Tryptophans, acids and a loop: a nanobody against Kappa-fimbriae regulatory protein

Some protein surfaces ask a binder for one thing; this one asks for three at once. It offers two tryptophans, which are broad, flat and greasy. Around them sits a scatter of acidic side chains, which carry negative charge and hold water tightly. Beside them runs a loop whose backbone has polar groups in need of hydrogen-bonding partners. A binder has to cover the grease, answer the charge and satisfy the loop, all with the same few side chains.

The target is Kappa-fimbriae regulatory protein from Edwardsiella, and the sequence shown may be only one domain of it. The binder is a nanobody, a single antibody domain that makes contact mainly through three loops, CDR1, CDR2 and CDR3. Both chains are numbered sequentially from their first residue, not by an antibody scheme.

Target sequence: MDKRIPLRSGISHFTAATRKKGRLCSGDLSENQFWLLVEISPISSEKIIDAMWEYLILGHTRKEICERIGVSNGYLSTSLGRLSYIHHIVSCLAGYYKT
Starting binder sequence: QVQLVESGGGLVQAGDSLRLSCAASGRPLSHYNVGWFRQALGKEREFVAVILRIGGDTYYTDSVKGRFTISRDNAKNTVYLQMNSLKPEDTAVYYCARALKGGLFGIPYEETYDYWGQGTQVTVSS

Predicted starting complex, target first:
């Protein structure tokens, strides 16, 4: 029947329209989704984009990526957070554009 | 270090075909939009074709639609421009370029391309 929107201060019920800001992990995105999110993001460094690709698409560890690519763990963590926030916002927008 | 190398240019007769190649070292071209531009003597460089990383969509300038086909071979890290039914007005230096982000509606503005090849000459005699 009807879905309920949970109160902000507590978690009682979830619907597709009221989701927590998601943390992206390996396996969450298709390749096309990754590039779409990057496209609309302010992120433009090739190195950090390669690092996020290795983490989210290839499933490499942060340690491996930071050592190989030469980005700091803090920079990678911040950039993943930006992409995760954009993903969350896009998920919220999706209901306005389909069916 | 990024390097784009065009090849396959040459002198041909009107009606002939050529295939240009854009081979890359370094990062995979599949992670970028890749475009072809051309510059005829005394003219400004103009857009010819682009293949987008998202969905592999292709776009062409009107004067080459139906005659030119852009394609990508990810295993070889190479983008091709198949040029059929060549005309004297196709005579130009052809440049390969890549862009990290798209332009308006996938239309490639030159300023979005961050790396350019050295170019390959195509000459079409009548």
């Amino acid at each position: 029947m009807d879905k309920r929107i949970p109160l902000r201060s507590g978690i009682s019920h979830f619907t597709a329209a009221t989701r927590k800001k998601g943390r992206l992990c390996s396996g969450d995105l298709s390749e096309n989704q990754f590039w779409l999110l990057v496209e609309i993001s302010p992120i433009s460094s090739e190195k950090i984009i390669d690092a996020m690709w290795e983490y989210l698409i290839l499933g490499h560890t942060r340690k491996e990526i930071c050592e190989r690519i030469g980005v700091s763990n803090g920079y990678l963590s911040t950039s993943l957070g930006r992409l995760s926030y954009i993903h969350h916002i896009v998920s919220c927008l999706a209901g306005y554009y389909k069916t | 270090q990024v390097q784009l190398v065009e090849s396959g240019g040459g002198l041909v007769q009107a009606g002939d075909s050529l295939r240009l190649s854009c081979a890359a070292s370094g990062r995979p071209l599949s992670h970028y939009n890749v475009g072809w531009f051309r510059q005829a003597l005394g003219k400004e460089r103009e857009f010819v074709a682009v293949i987008l990383r998202i969905g592999g969509d292709t776009y062409y300038t009107d004067s080459v639609k139906g005659r030119f086909t852009i394609s990508r071979d990810n295993a070889k890290n190479t983008v091709y421009l198949q040029m059929n039914s060549l005309k004297p007005e196709d005579t130009a230096v052809y440049y390969c370029a890549r862009a990290l982000k798209g332009g308006l509606f996938g239309i490639p503005y030159e300023e979005t391309y961050d790396y350019w090849g050295q170019g390959t000459q195509v000459t079409v005699s009548s």

Every structure and every binding effect described here is computed, not measured in an experiment.

On the target, W35, L36, V38, E39, E46, D50 and W53 lie in helices, and S41 to S44 form the loop. In the starting model, binder residues R27 and Y32 (CDR1) and R98 (CDR3) reach target E46, while H31 (CDR1) lies against W35 and W53. R53 and I54 (CDR2) cover W35, and K101 (CDR3) serves the loop. Each round below changes the best design so far, called the template.

The first round makes two changes in CDR2, R53Y and I54F. R53 lies on target W35 and forms a salt bridge with E39; I54 packs against W35 and L36. In the R53Y, I54F variant, the predicted interaction with the target is weakened, and the template stays as it is. The model gives no trustworthy placement for either new ring, so the contacts can't explain the result. One plausible inference is that two bulky aromatics crowd a spot that held one aliphatic side chain and one charged one.

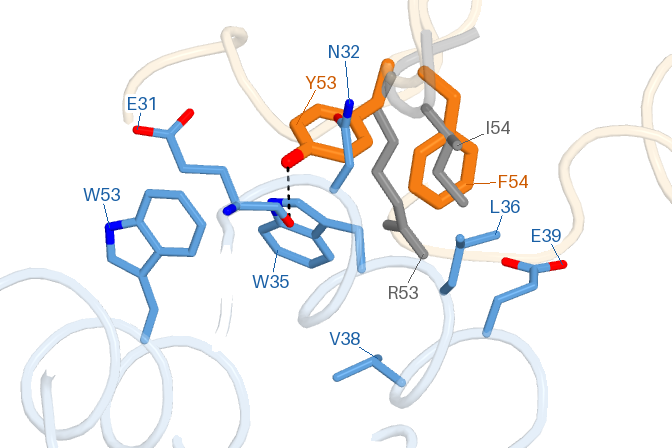
Close-up of R53Y and I54F near target residues W35, L36 and E39, with the old side chains in gray, the new ones in orange and the target's residues in blue. Only one of the repeated predictions is pictured each time, with dashes for its possible hydrogen bonds; the text goes by what most predictions agree on, which may be fewer bonds.

The next round changes three neighbors in CDR3: R98F, K101F and G102R. R98 forms a salt bridge with target E46. The side chain of K101 hydrogen-bonds to the backbone of V38, S41 and I43, and the backbone of G102 hydrogen-bonds to E39. If the binder is edited this way, it is predicted to bind about as strongly as before, so the template doesn't change. Neither phenylalanine finds a steady contact, but R102 takes over the loop hydrogen bonds that K101 made. The likely reason for the even result is that one basic side chain stands in for another.

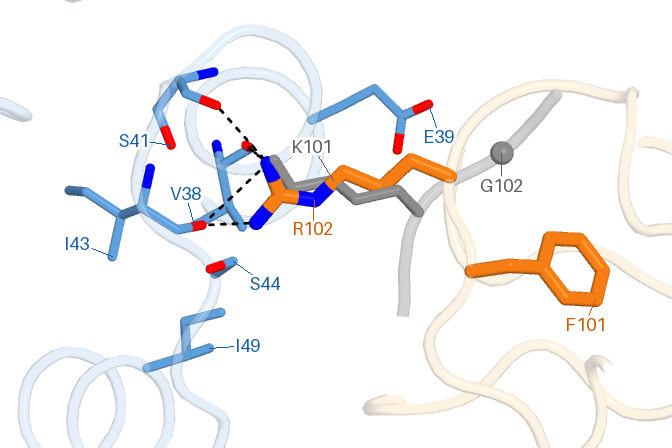
Close-up of K101F and G102R near target residues V38, E39, S41 and I43.

Back in CDR2, this round combines I54V with G55M. I54 packs on target W35 and L36, while G55, having no side chain, only grazes N32. Model output for I54V with G55M: improved binding to the target. Both changes are carried forward. V54 still covers W35 and L36 and now also meets E39, and M55 packs against N32. The gain probably reflects the surface that methionine can cover and glycine can't, though the two changes aren't separated.

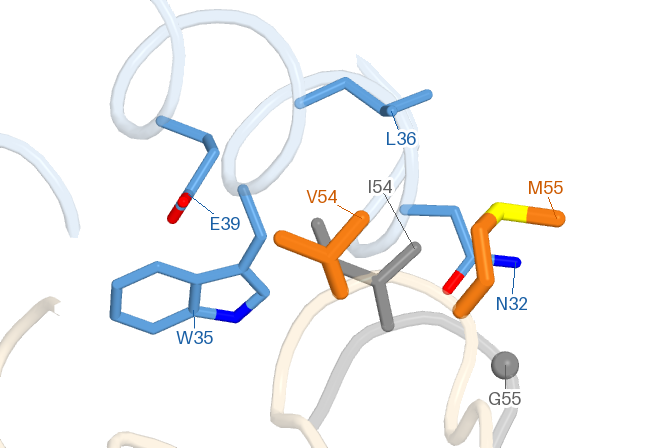
Close-up of I54V and G55M near target residues N32, W35, L36 and E39.

Now Y32D in CDR1 is paired with G102S in CDR3. Y32 packs on target E46 and hydrogen-bonds to it; G102 has only a slight contact with E39. Y32D with G102S is predicted to leave binding to the target roughly unchanged, and the template stands. Neither D32 nor S102 holds a steady contact. An aspartate near a glutamate would be expected to cost something, since like charges repel, so the contacts don't explain why the prediction holds level.

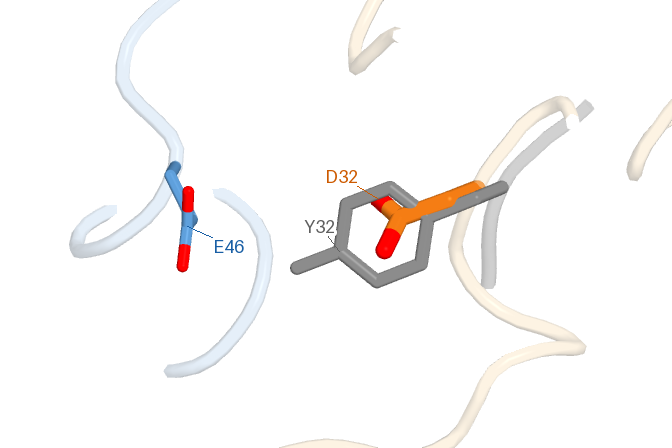
Close-up of Y32D near target residue E46.

The following round changes H31Y in CDR1 and R53K in CDR2. H31 sits against both target tryptophans, W35 and W53, and R53 packs on W35 while pairing with E39. Under H31Y with R53K, predicted binding to the target is far worse, and both changes are dropped. They look conservative, aromatic for aromatic and basic for basic, yet the model can't place either new side chain with confidence. The contacts therefore offer no explanation, and the blame can't be divided.

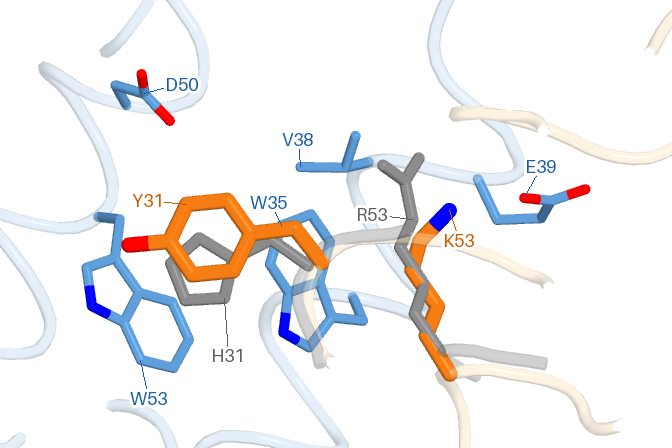
Close-up of H31Y and R53K near target residues W35, E39, D50 and W53.

Three changes come next: R53L and M55L in CDR2, and K101V in CDR3. R53 packs on target W35 and pairs with E39, M55 packs on N32, and K101 hydrogen-bonds to the loop backbone. For binding to the target, this combination is predicted to be very harmful, and the template is kept. None of the three new side chains has a reliable position. The set removes two positive charges from an acidic neighborhood, which is a likely part of the cost.

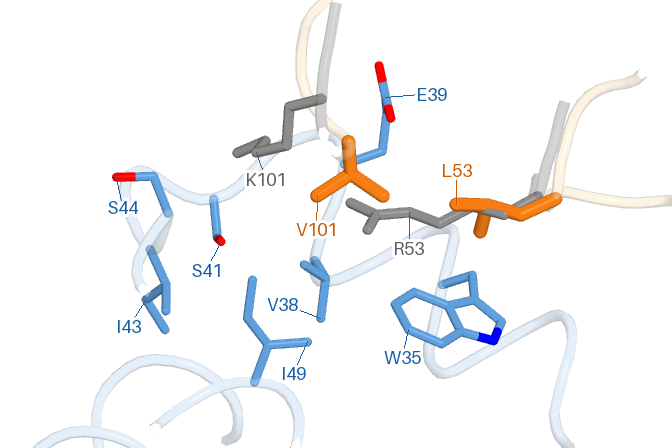
Close-up of R53L and K101V near target residues W35, V38, E39, S41 and I43.

This round tests V54S in CDR2 with L100P in CDR3. V54 packs on target W35, L36 and E39; L100 packs on E46 and I49. In the V54S, L100P variant, the predicted interaction with the target is weakened, so neither change is kept. S54 still meets W35 and L36 but loses E39, and P100 has no steady contact. The backbone of M55 gains a hydrogen bond to N32, which evidently doesn't compensate. Serine is smaller and more polar than valine, so it probably covers the greasy patch less well.

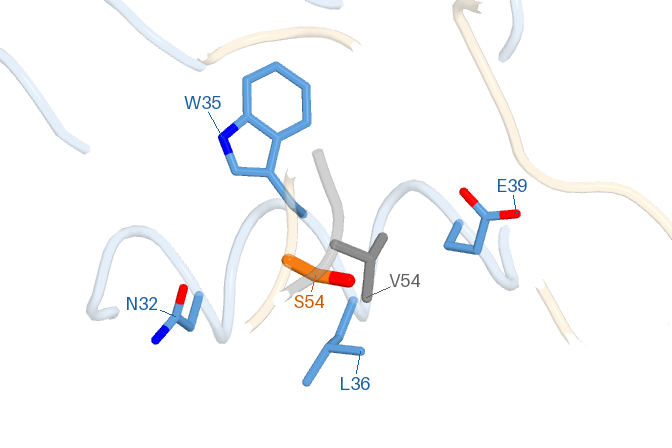
Close-up of V54S near target residues N32, W35, L36 and E39.

Three more changes follow: R27L and S30R in CDR1, and L100I in CDR3. R27 packs on target E46 and forms salt bridges with E46 and D50, S30 grazes W35, and L100 packs on E46 and I49. If the binder takes these changes, it is predicted to bind about as strongly, and the template remains. L27 loses its contacts, while R30 forms a salt bridge with target E31 and a hydrogen bond to N32. I100 keeps only E46. A positive charge lost at one position and gained at another may roughly balance.

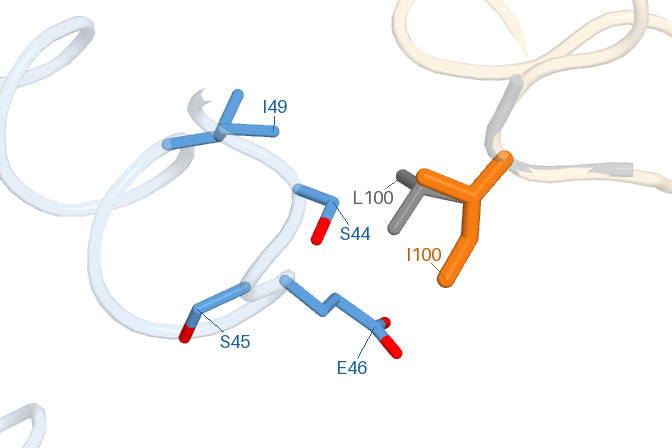
Close-up of L100I near target residues S44, E46 and I49.

In CDR3, L100S is now joined by G102K. L100 packs on target E46 and I49, and G102 makes only a faint contact with E39. Model output for L100S with G102K: improved binding to the target. Both changes join the template. S100 does little more than graze E46, but the K102 side chain hydrogen-bonds to the backbone of V38, S41 and I43 and packs on V38 and E39. R53 loses its salt bridge with E39 in this model, though it still packs on W35. The new lysine's loop contacts are the likely source of the gain, although no variant isolates them.

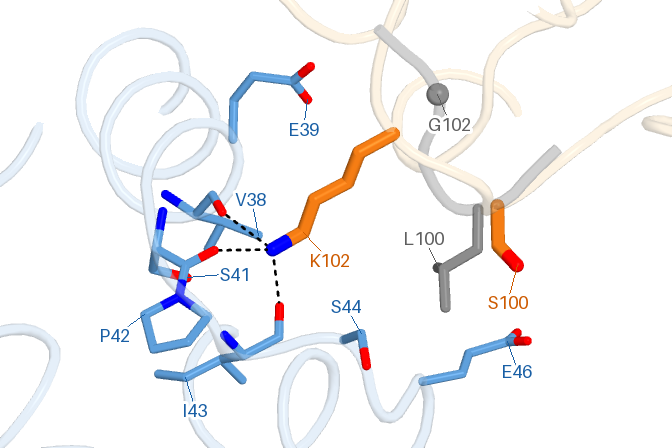
Close-up of L100S and G102K near target residues V38, E39, S41, I43 and E46.

Two CDR2 positions without steady contacts, L52 and T58, change next, as L52R and T58I. L52R with T58I is predicted to leave binding to the target about the same, and the template is unaltered. R52 forms a salt bridge with target E39, I58 still touches nothing steadily, and K102 stops packing on E39. The new charge pair may simply be offset by that loss.

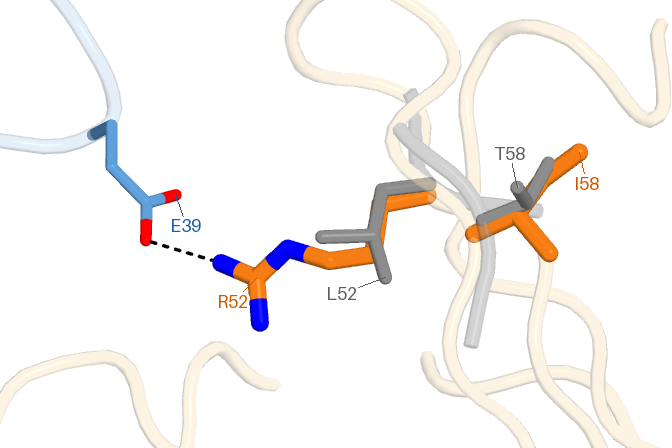
Close-up of L52R and T58I near target residue E39.

The next round combines R27K and P28R in CDR1 with E110P in CDR3. R27 forms salt bridges with target E46 and D50; P28 and E110 have no steady contact. Under these three changes, predicted binding to the target is better, and all three are carried forward. K27 keeps both salt bridges, R28 now packs on W53, and P110 still touches nothing. The added contact with W53 is a reasonable candidate for the gain, but the effect of P110 is unknown.

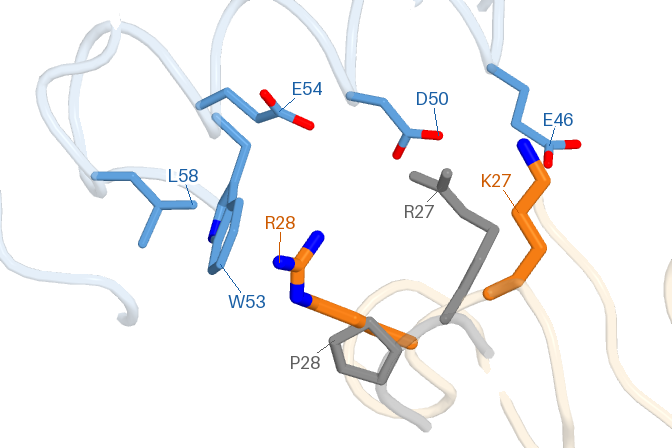
Close-up of R27K and P28R near target residues E46, D50, W53 and E54.

Here S30H in CDR1 is tried with R53K in CDR2. S30 grazes target W35, and R53 packs on W35. For binding to the target, this pair is predicted to be very harmful, and the template holds. H30 makes only slight contact with E31 and W53, and K53 still packs on W35. Elsewhere, R28 comes away from W53, Y32 no longer packs on E46, and V54 leaves W35. The model seems to lose packing around the changes rather than at R53K itself, and the contacts don't say which change is responsible.

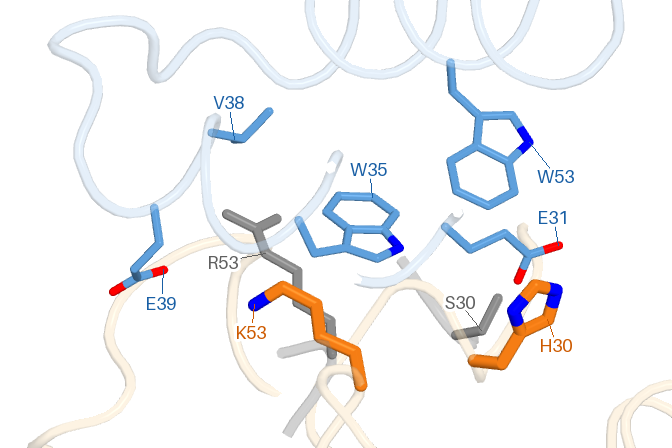
Close-up of S30H and R53K near target residues E31, W35, E39 and W53.

This round pairs R53V in CDR2 with K102R in CDR3. R53 packs on target W35. K102 hydrogen-bonds to the backbone of V38, S41 and I43 and to S41 itself, and packs on V38 and E39. In the R53V, K102R variant, the predicted interaction with the target is weakened, and the template is retained. V53 still packs on W35. R102 also moves onto W35 and keeps only the hydrogen bond to I43. Arginine is basic too, but it is larger, and here it probably fits the loop less well.

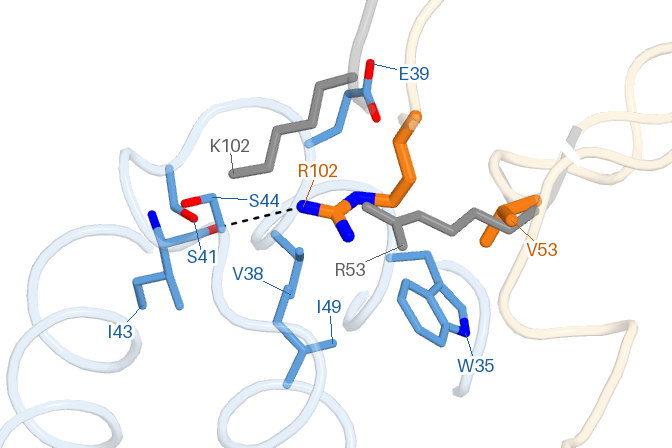
Close-up of R53V and K102R near target residues W35, V38, E39, S41 and I43.

Now M55N in CDR2 accompanies K102G in CDR3. M55 packs on target N32 and L36, and K102 holds the loop as just described. If the binder is edited this way, it is predicted to bind far less strongly, so both residues stay. N55 only brushes N32 and L36, and G102 retains a slight contact with E39. The likely reason is the loss of side-chain reach at both positions, since glycine has no side chain to offer the loop.

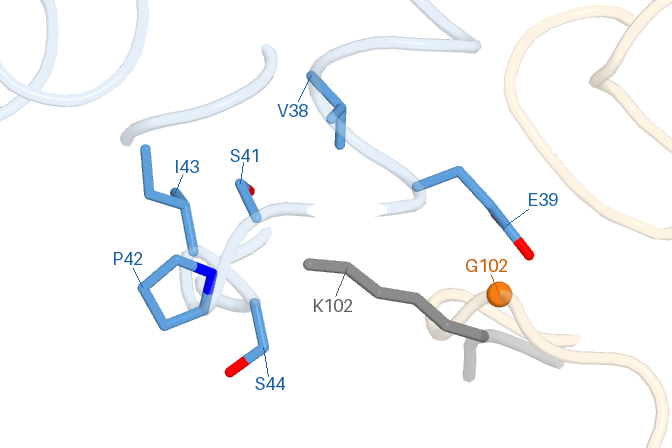
Close-up of K102G near target residues V38, E39, S41 and I43.

Three modest changes come together next: S30T and Y32F in CDR1, and V54L in CDR2. S30 grazes target W35, Y32 packs on E46 and hydrogen-bonds to it, and V54 packs on W35, L36 and E39. Model output for this set: impaired binding to the target. None is kept. T30 and L54 preserve their contacts, but F32 only grazes E46, and R28 loses W53. Phenylalanine lacks the hydroxyl that lets tyrosine hydrogen-bond, which may account for part of the drop.

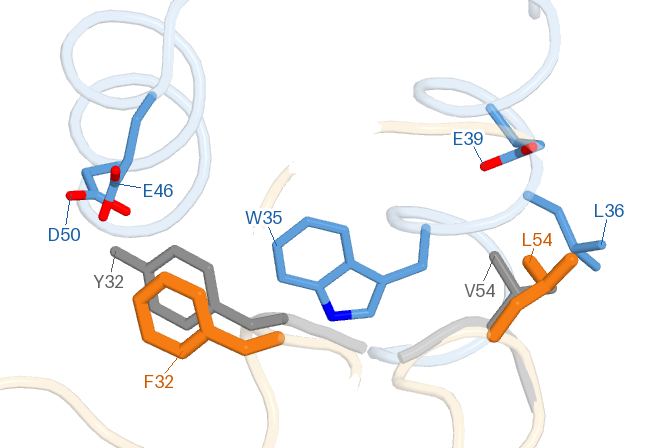
Close-up of V54L and Y32F near target residues W35, L36, E39 and E46.

L52R returns, this time with R98F in CDR3. L52 has no steady contact, while R98 forms a salt bridge with target E46. L52R with R98F is predicted to strengthen binding to the target, and both changes enter the template. R52 again pairs with E39, and F98 touches nothing steadily. R28 gains a salt bridge with E54, and Y115 gains a hydrogen bond to E46, although binder D114 now sits near E46 with the same charge. The new charge pairs probably outweigh the lost one, but the credit stays shared.

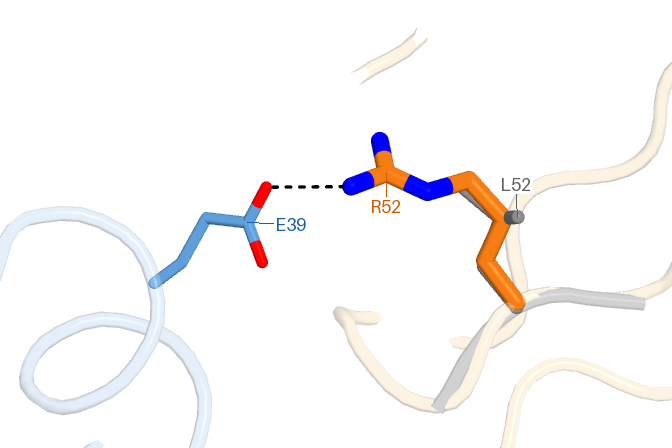
Close-up of L52R near target residue E39.

The next round makes three changes: R28Q in CDR1, with S100R and K102R in CDR3. R28 packs on target W53 and pairs with E54, S100 packs on E46, and K102 holds the loop. Under this set, predicted binding to the target is far worse, and the template survives intact. Q28 has no steady contact. R100 gains salt bridges with E46 and D50, and R102 keeps its backbone hydrogen bonds but no longer packs on V38. H31 also loses a hydrogen bond to D50. Glutamine carries no charge to pair with E54, which probably contributes, and the added salt bridges don't rescue the design.

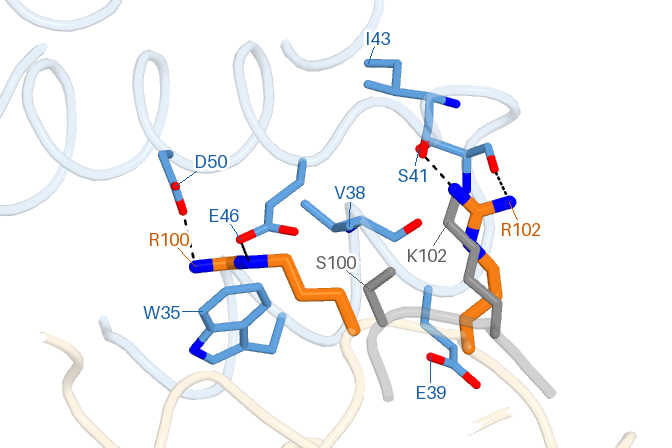
Close-up of S100R and K102R near target residues V38, E39, S41, I43, E46 and D50.

No further rounds follow. The best design is therefore the template carrying R27K, P28R, L52R, I54V, G55M, R98F, L100S, G102K and E110P. It is predicted to bind far better than the starting design, with moderate confidence in the modelled interface.

Final binder sequence: QVQLVESGGGLVQAGDSLRLSCAASGKRLSHYNVGWFRQALGKEREFVAVIRRVMGDTYYTDSVKGRFTISRDNAKNTVYLQMNSLKPEDTAVYYCAFASKKGLFGIPYPETYDYWGQGTQVTVSS

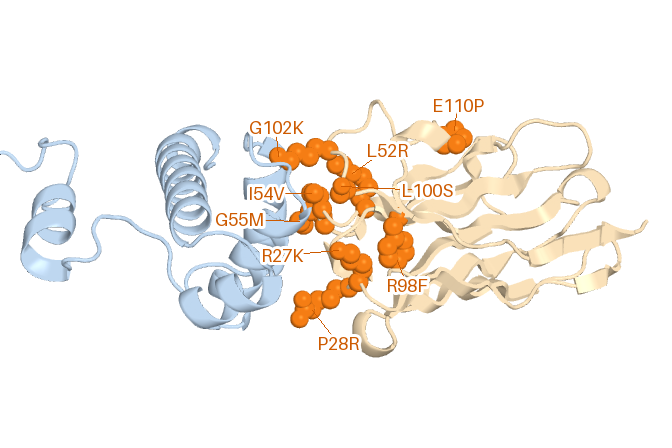
The whole final complex, with the target in pale blue, the binder in pale orange and the side chains that differ from the start shown as orange spheres.

What does this target want from a binder? The predictions favor a compact greasy contact at position 54, where valine covers target W35 and L36; phenylalanine, serine and leucine all appear in weaker sets. At 55 they favor methionine, with its long side chain over N32 and L36, to glycine, leucine or asparagine. At 102 they favor lysine, whose side chain serves the backbone of V38, S41 and I43. Arginine can make the same bonds, but neither set that replaces this lysine with arginine holds up.

Positive charge suits the acidic side chains when it is well placed: K27 toward E46, R28 beside W53 and E54, and R52 toward E39. It isn't a universal remedy, since leucine at 27 is tolerated in one set and arginine at 100 belongs to a much weaker one. The predictions also favor leaving R53 and H31 alone. Every set that changes R53 does worse, even when the new residue still packs on W35, so its contacts don't fully explain its value. Y32 is less certain: its phenylalanine set weakens, while its aspartate set holds level.

Because every round combines changes, these are preferences, not isolated effects. What the predictions advise against is bulk at 54, a lost side chain at 55 or 102, and the assumption that a similar residue, such as lysine for R53, will do the same job.